The starting design is a minibinder of 63 residues, arranged in three helices, and it has no reliably predicted position on its target, a phosphoglycolate phosphatase from Burkholderiales. Every structure and binding outcome here comes from computation, and none from an experiment.

Target sequence: MRKVRRTERSRVGAPTWFFDLDNTLHDASHQVFPAINANMNAYIAAVLGDSGMPADAAAVNAARIGYLRRYGATLLGMVHHHQVRPAHFLEEVHRFDDLAGMLRAEAGLGRHLARLPGAKILLTNAPRDYSTAVVRHFGLQHHFGHHIAIEAMQVHRQLRPKPSKGLLRKLLARHRTPAHRCILVEDTLANLKAAKALGMRTVWITGYLRSAPRSSAAPAAGNAGDVAKTRKRPAFVDVKVKSLKQLFDSLPGILRK

Starting binder sequence: DPEFDEALAGHLAHLKSIGEAGEFTRARLLDQIDYFMSQNPLATLAQRERAFKEAEAVYRAYN

Folding the sequences together gives this model.
Amino acid sequence: MRKVRRTERSRVGAPTWFFDLDNTLHDASHQVFPAINANMNAYIAAVLGDSGMPADAAAVNAARIGYLRRYGATLLGMVHHHQVRPAHFLEEVHRFDDLAGMLRAEAGLGRHLARLPGAKILLTNAPRDYSTAVVRHFGLQHHFGHHIAIEAMQVHRQLRPKPSKGLLRKLLARHRTPAHRCILVEDTLANLKAAKALGMRTVWITGYLRSAPRSSAAPAAGNAGDVAKTRKRPAFVDVKVKSLKQLFDSLPGILRK
Amino acid sequence: DPEFDEALAGHLAHLKSIGEAGEFTRARLLDQIDYFMSQNPLATLAQRERAFKEAEAVYRAYN
């Protein structure tokens, strides 16, 4: 044998899929995000507190308002003023007593993933322990050849999560795949915009988005549409779907160049 | 910036749905603002200030 043979199915024209986790493969908005937010407030209360007594809600809210206005993110204020390590923060806020009890997703998720051609990579801004537990809960671990969590998103010892184009370029180079054969499946428009700017195909999945109430200007309830149903597809989104089932049903359109 | 404007409109609509459900606390407002800012990391200072001000106005309408 004069060269190493690849056993994976890397056919000409076969895509490489990058799948987000939260609000893409499962409903994080239902219970997981509220629980993360509760853990974040408890973490902040402990850091702002004194001698083992956590700060009260008013002190936490005041600090958060100040850090949001000054830095654009509460975590950045915690890092700058309280020497909080981002990795420790992310691990602690994703620690739950009963994660399994908070998880729900589309029926037939593994079957739908199995029917997609090409290699599949999990790409999440969430910690590895959390995202591993989620993937195992739904029996999805065997569908993903690679699992890229927040801990692996460092470039030159700096955390560079999605929507960093530098991260996406590094991943395209590491997997030796041209951008035009790669597909990002995401609920978050900023991540899709970054991927499209690099020449990736983009799929916007919307079924778990919880921001679809009627606008205040809408007519009576019988005339108002679902905001998610009427939302215009941005130019950097190649395909919009509500679910993995619908993604598979749209597959010919997604794979067309 | 039409992409930021669209993102902000969706954010404000979501806040209104929280207010309509009767569960709109100050802490929950800040959680939602923090999430919105994390999804819009290239927002300018002016855009962040506008988003904060408009989110606060929605919160006040239900409290």

Edits are always made to the binder. Each variant is built on, and compared with, the best design so far, called the working design.

## Variant 1: Y35V

Binder Y35 lies in helix 2, with no contacts that can be trusted while the design's position is uncertain. What happens when this large aromatic residue becomes a small, branched valine?

Result: Predicted affinity is lower, and the edit is dropped. The variant has no settled position either, so contacts cannot explain the decline.

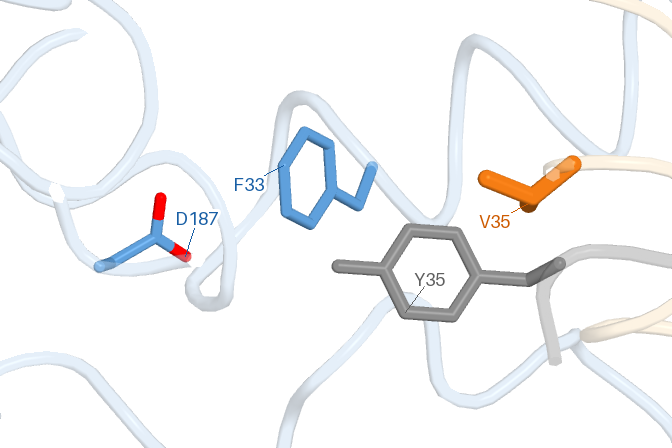
Y35V is shown with target F33 and D187, with the old side chain in gray, the new one in orange and target residues in blue. Dashes in these pictures mark polar contacts in a single prediction; some don't hold up in repeat predictions, and the text doesn't count them.

## Variant 2: A13L and P41L

Binder A13 is in helix 1 and P41 is in the loop after helix 2, and neither has a dependable partner on the target. What does a leucine at both positions do?

Result: This is a poorer predicted binder, and the starting design stays. The added hydrophobic surface brings no clear docking arrangement, and the effects of the two edits cannot be separated.

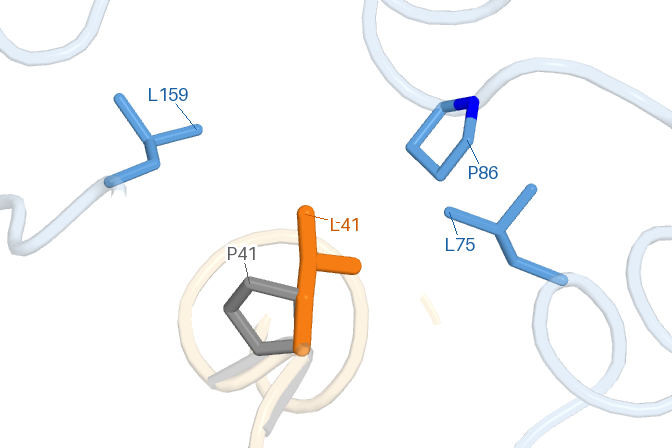
P41L is shown with target L75, P86 and L159, with the old binder laid onto the new pose.

## Variant 3: L30A and K53D

L30A shortens a side chain in helix 2, while K53D turns a positive charge negative in helix 3. Neither old residue has contacts that can be assigned. How does the pair fare?

Result: Computed binding goes up sharply, and this becomes the working design. The binder now has a defined position, with A30 against target R64 and I65, and D53 in a salt bridge with target R69. A small side chain may let helix 2 sit close, and aspartate attracts an arginine that lysine would repel. This variant alone cannot divide the credit between them.

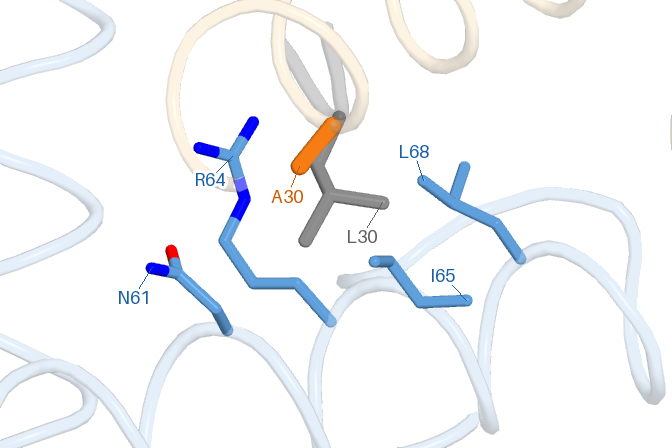
L30A is shown with target N61, R64, I65 and L68.

## Variant 4: F52W

In helix 3, binder F52 rests against target I65 and R69. How does this site respond to the larger ring system of tryptophan?

Result: The edit is predicted to be very harmful, so F52 stays. The binder can no longer be placed with confidence. A likely reason is that the double ring is too bulky for the space beside those target side chains.

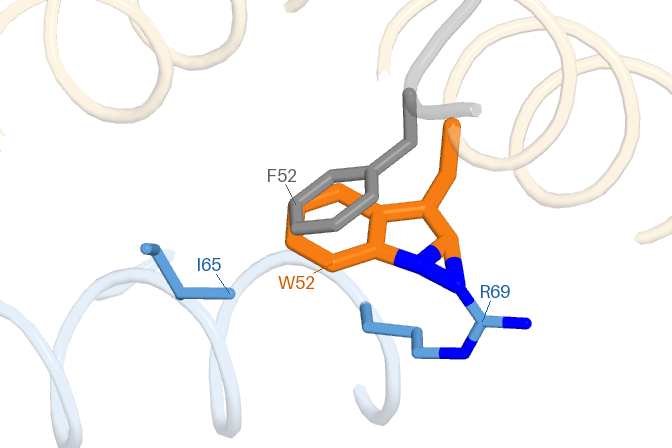
F52W is shown with target I65 and R69.

## Variant 5: Q32M

Binder Q32, in helix 2, forms a hydrogen bond with target N223. Methionine has a similar length but is nonpolar. What follows from the swap?

Result: Predicted affinity is much lower, and glutamine is retained. The complex loses its defined arrangement. Methionine cannot reproduce the hydrogen bonding of an amide, which may help hold this working design in place.

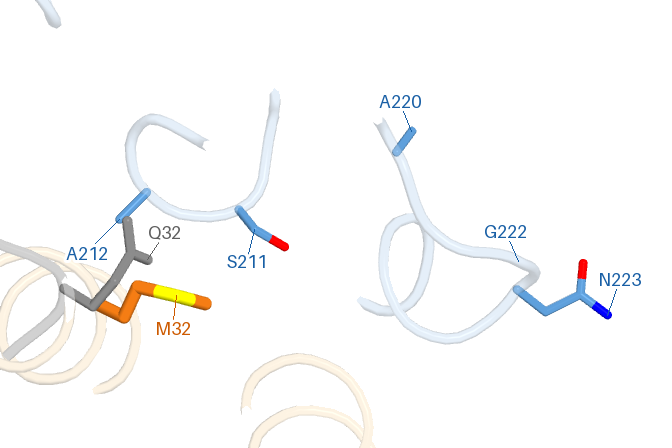
Q32M is shown with target S211, A212, A220, G222 and N223.

## Variant 6: E6D

From helix 1, binder E6 lies against target R231. Aspartate keeps the negative charge on a side chain one carbon shorter. Does the length matter?

Result: Computed binding goes down steeply, and the edit is set aside. No reliable placement remains. Because the charge is unchanged, lost reach toward the arginine is a plausible cause, as is aspartate's weaker preference for helices.

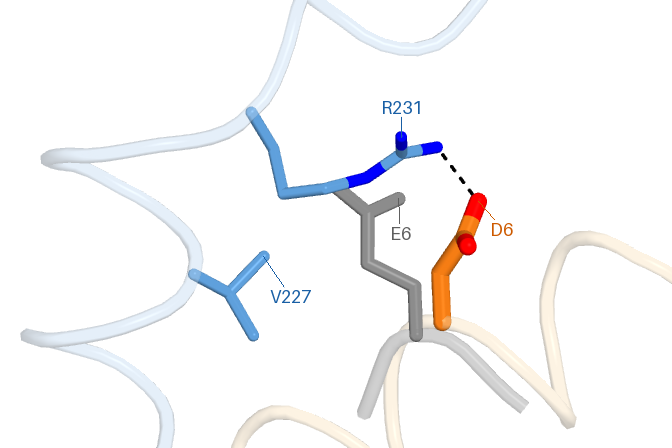
E6D is shown with target V227 and R231.

## Variant 7: D31H

Binder D31, in helix 2, touches target N37 and makes a salt bridge with target R64. What happens with a histidine ring here?

Result: The variant is a far poorer predicted binder, so D31 remains. Its position on the target becomes uncertain. Histidine is larger and mostly neutral, so it probably cannot replace a carboxylate as the arginine's partner.

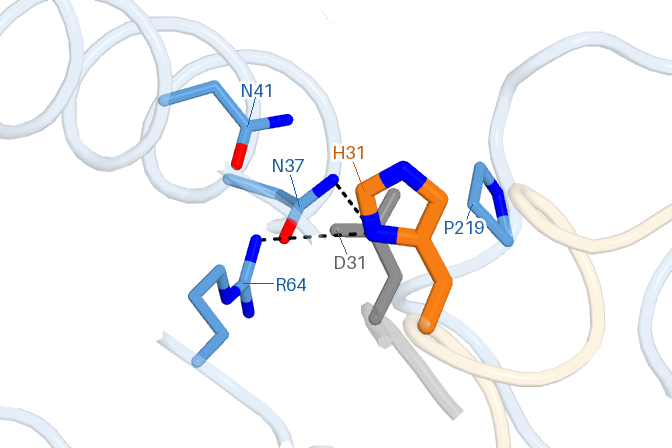
D31H is shown with target N37, N41, R64 and P219.

## Variant 8: E23D and Y35E

Binder E23 sits in a loop and has no consistent target contact, whereas Y35 now lies against target F33, N223 and A224. What comes of shortening the first to aspartate and turning the second into glutamate?

Result: Together the edits are predicted to be strongly harmful, and neither is kept. The binder has no dependable docking position. Putting a charge where an aromatic ring met target F33 is the more obvious suspect, though the loop edit cannot be ruled out.

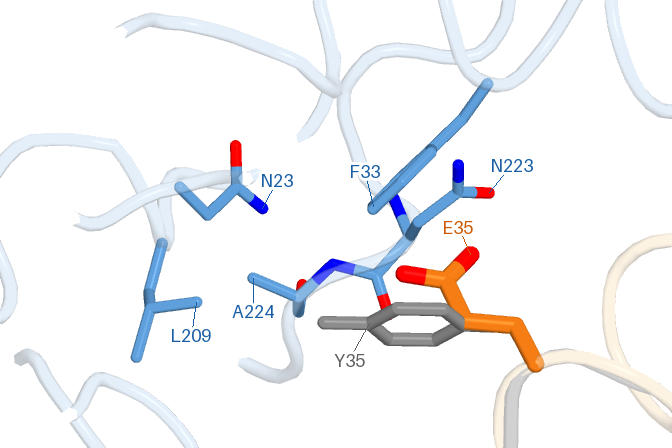
Y35E is shown with target N23, F33, L209, N223 and A224, with the variant laid onto the earlier design's pose.

## Variant 9: E49W

Binder E49, one turn from D53 in helix 3, also forms a salt bridge with target R69. Tryptophan has no charge, but its ring can stack against arginine. Which suits this position?

Result: With tryptophan, predicted affinity is far lower, and glutamate stays. The modelled complex is no longer well defined. Lost charge pairing, added bulk or both could be responsible.

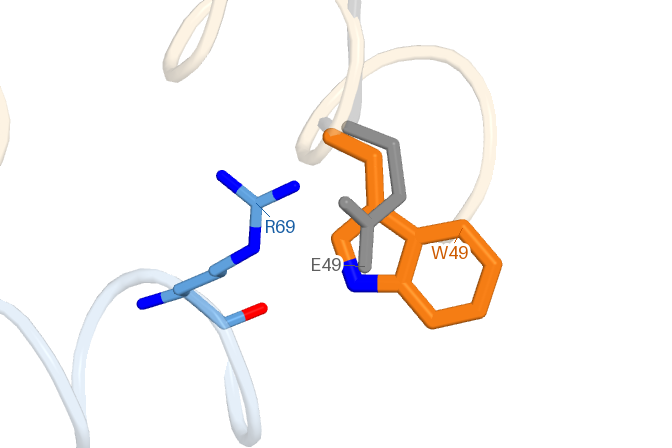
E49W is shown with target R69, with the variant laid onto the earlier design's pose.

## Variant 10: E3I

Near the start of helix 1, binder E3 makes a salt bridge with target K193 and leans on target F236. How does hydrophobic isoleucine do between these unlike neighbors?

Result: Computed binding goes down, leaving the working design unchanged. I3 still touches target F236, but the salt bridge is gone. Glutamate seems to serve both neighbors, offering its carbons to the ring and its charge to the lysine.

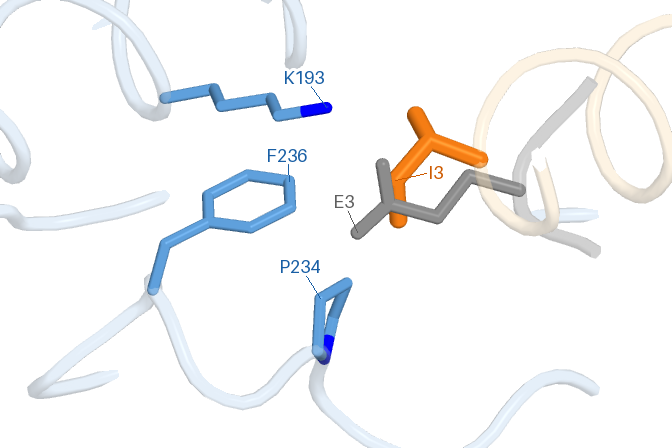
E3I is shown with target K193, P234 and F236.

## Variant 11: D34E

Binder D34, in helix 2, forms a salt bridge with target R64 and touches target L68. What does lengthening this acid by one carbon do?

Result: The variant is a much better predicted binder and takes over as the working design. E34 keeps both contacts, adds packing with target M40 and T74, and hydrogen bonds to the side chain and backbone of T74. The extra reach apparently lets the carboxylate find new partners without leaving the arginine.

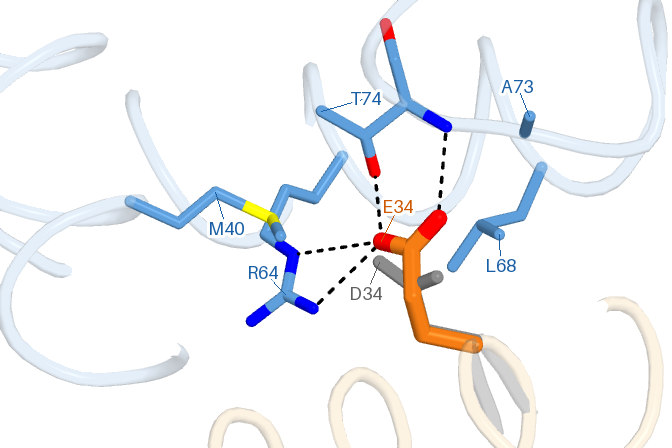
D34E is shown with target M40, R64, L68, A73 and T74.

## Variant 12: H11R

Binder H11, in helix 1, makes no lasting contact with the target. Does a long, positively charged arginine change anything?

Result: The edit is predicted to be harmless but offers no clear gain, so H11 stays. R11 only grazes target N223, which suggests that this position lies at the margin of the interface.

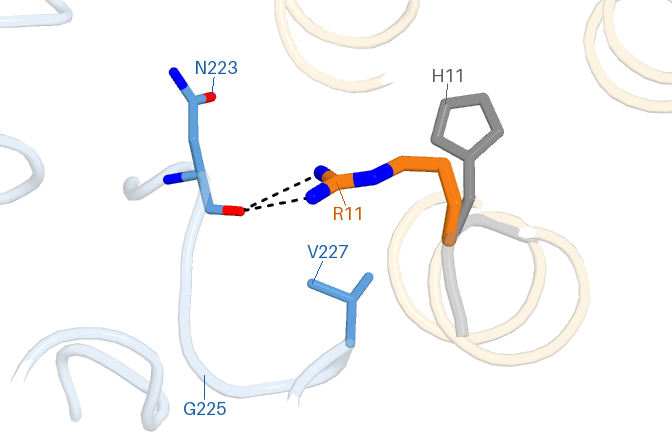
H11R is shown with target N223, G225 and V227.

## Variant 13: I33L

In helix 2, binder I33 sits against target L68. Leucine is the same size but branches farther from the backbone. What is the effect of shape alone?

Result: Predicted affinity is higher, and I33L joins the working design. L33 contacts target I65 in place of L68. Elsewhere, binder L29 meets target I65, binder M37 meets target L68, and binder R48 gains a hydrogen bond to the backbone of target R69, although binder E34 loses its packing with target T74. The benefit may come from a small resettling of the wider interface.

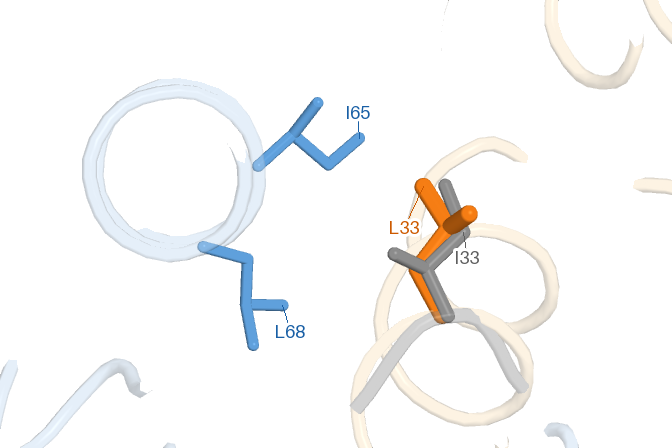
I33L is shown with target I65 and L68.

## Variant 14: F52L

Binder F52 now touches target I65, L68 and R69. What happens when its ring gives way to leucine, which is smaller but still hydrophobic?

Result: Computed binding is about the same, and the working design keeps F52. L52 contacts only target R69. Binder L33 loses target I65, while binder E34 regains packing with target T74 and binder R48 shifts from target G72 to Y71. These changes may roughly cancel. Taken with F52W, this suggests that the site accepts less bulk more readily than more.

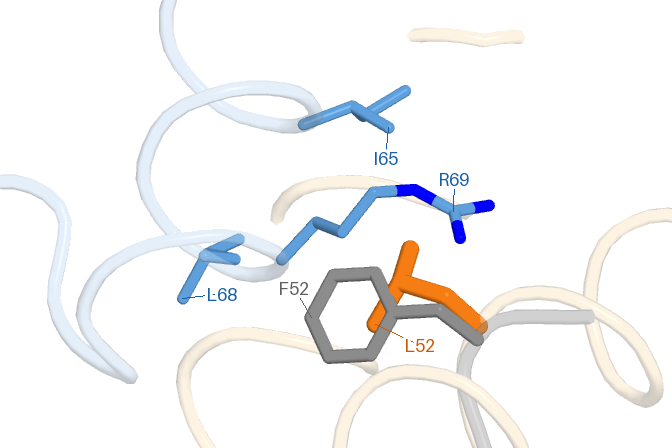
F52L is shown with target I65, L68 and R69.

## Variant 15: R48M

Binder R48, in helix 3, hydrogen bonds to the backbone of target R69 and R70 and lies against target R69 and G72. How does methionine, also long and flexible but uncharged, compare?

Result: The edit is predicted to be very harmful and is not carried forward. M48 just brushes target Y71 and G72, and the backbone hydrogen bonds disappear. Binder H14 and Y35 pick up contacts with target A224 and G222, respectively, while binder L33 loses target I65. Arginine probably anchors helix 3 by donating hydrogen bonds to backbone carbonyls, which methionine cannot do.

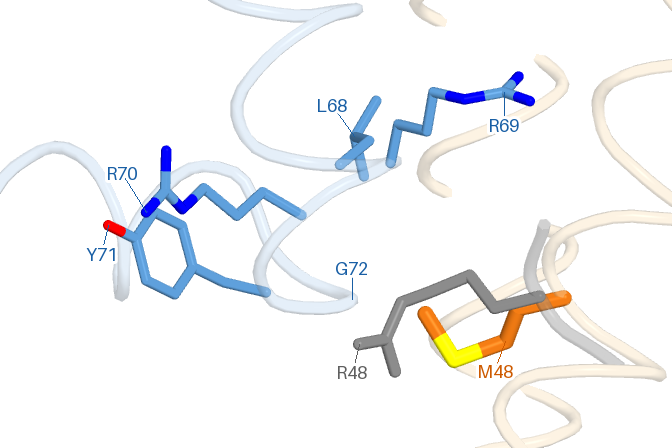
R48M is shown with target L68, R69, R70, Y71 and G72.

## Variant 16: A30L

Binder A30 rests against target R64 and I65. What happens when the original leucine returns, now alongside binder L33, E34 and D53?

Result: Predicted affinity is lower, so alanine stays. L30 touches target N61, R64, I65 and L68 and makes a backbone hydrogen bond with R64. Binder H14, E34 and R48 also gain contacts, but binder L29 and L33 both lose target I65, and binder E3 loses target F236. Leucine seems to win its contacts by displacing its neighbors. With this edit isolated, the comparison favors the small residue at position 30, at least in this background.

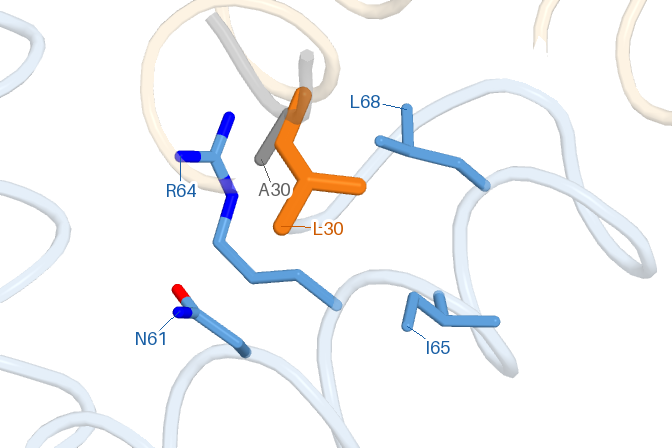
A30L is shown with target N61, R64, I65 and L68.

## The final design and what the target wants

The best design is variant 13, which carries L30A, I33L, D34E and K53D. It is a far better predicted binder than the start, and its interface is modelled with confidence.

Final binder sequence: DPEFDEALAGHLAHLKSIGEAGEFTRARLADQLEYFMSQNPLATLAQRERAFDEAEAVYRAYN

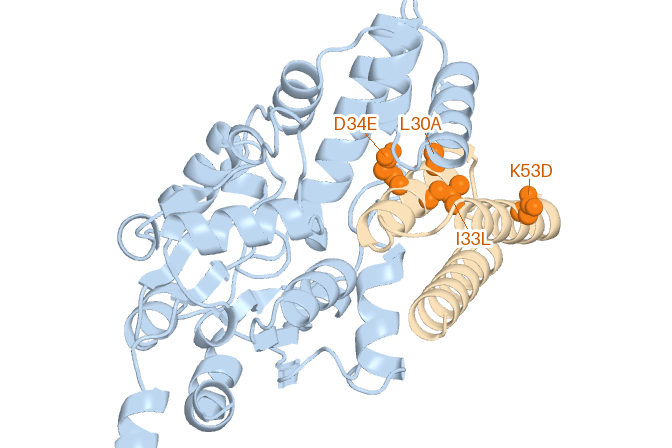
The whole final complex is shown with the target in pale blue, the binder in pale orange and the side chains that differ from the start as orange spheres.

The predictions favor a binder whose helices 2 and 3 fit closely against the target helix bearing R64, I65, L68 and R69. The two arginines call for acids: binder D31 and E34 pair with R64, and binder D53 pairs with R69, although K53D is never tested alone. At position 34, glutamate is preferred to aspartate, probably because it also reaches target T74. In helix 1, glutamates are favored at positions 3 and 6, facing target K193 and R231.

Around target I65 and L68, the predictions favor hydrophobic residues of suitable size and shape: alanine at binder position 30, leucine at 33, and phenylalanine or leucine at 52. They also favor arginine at 48, where it bonds to the target backbone, and tyrosine at 35, beside target F33. Binder Q32 and E49 are worth keeping given the replacements tried, although neither is among the final interface contacts.

For higher predicted affinity, avoid removing or shortening the acids that face the target's positive charges, replacing hydrogen bonding side chains with nonpolar ones, and adding bulk at binder positions 30 and 52.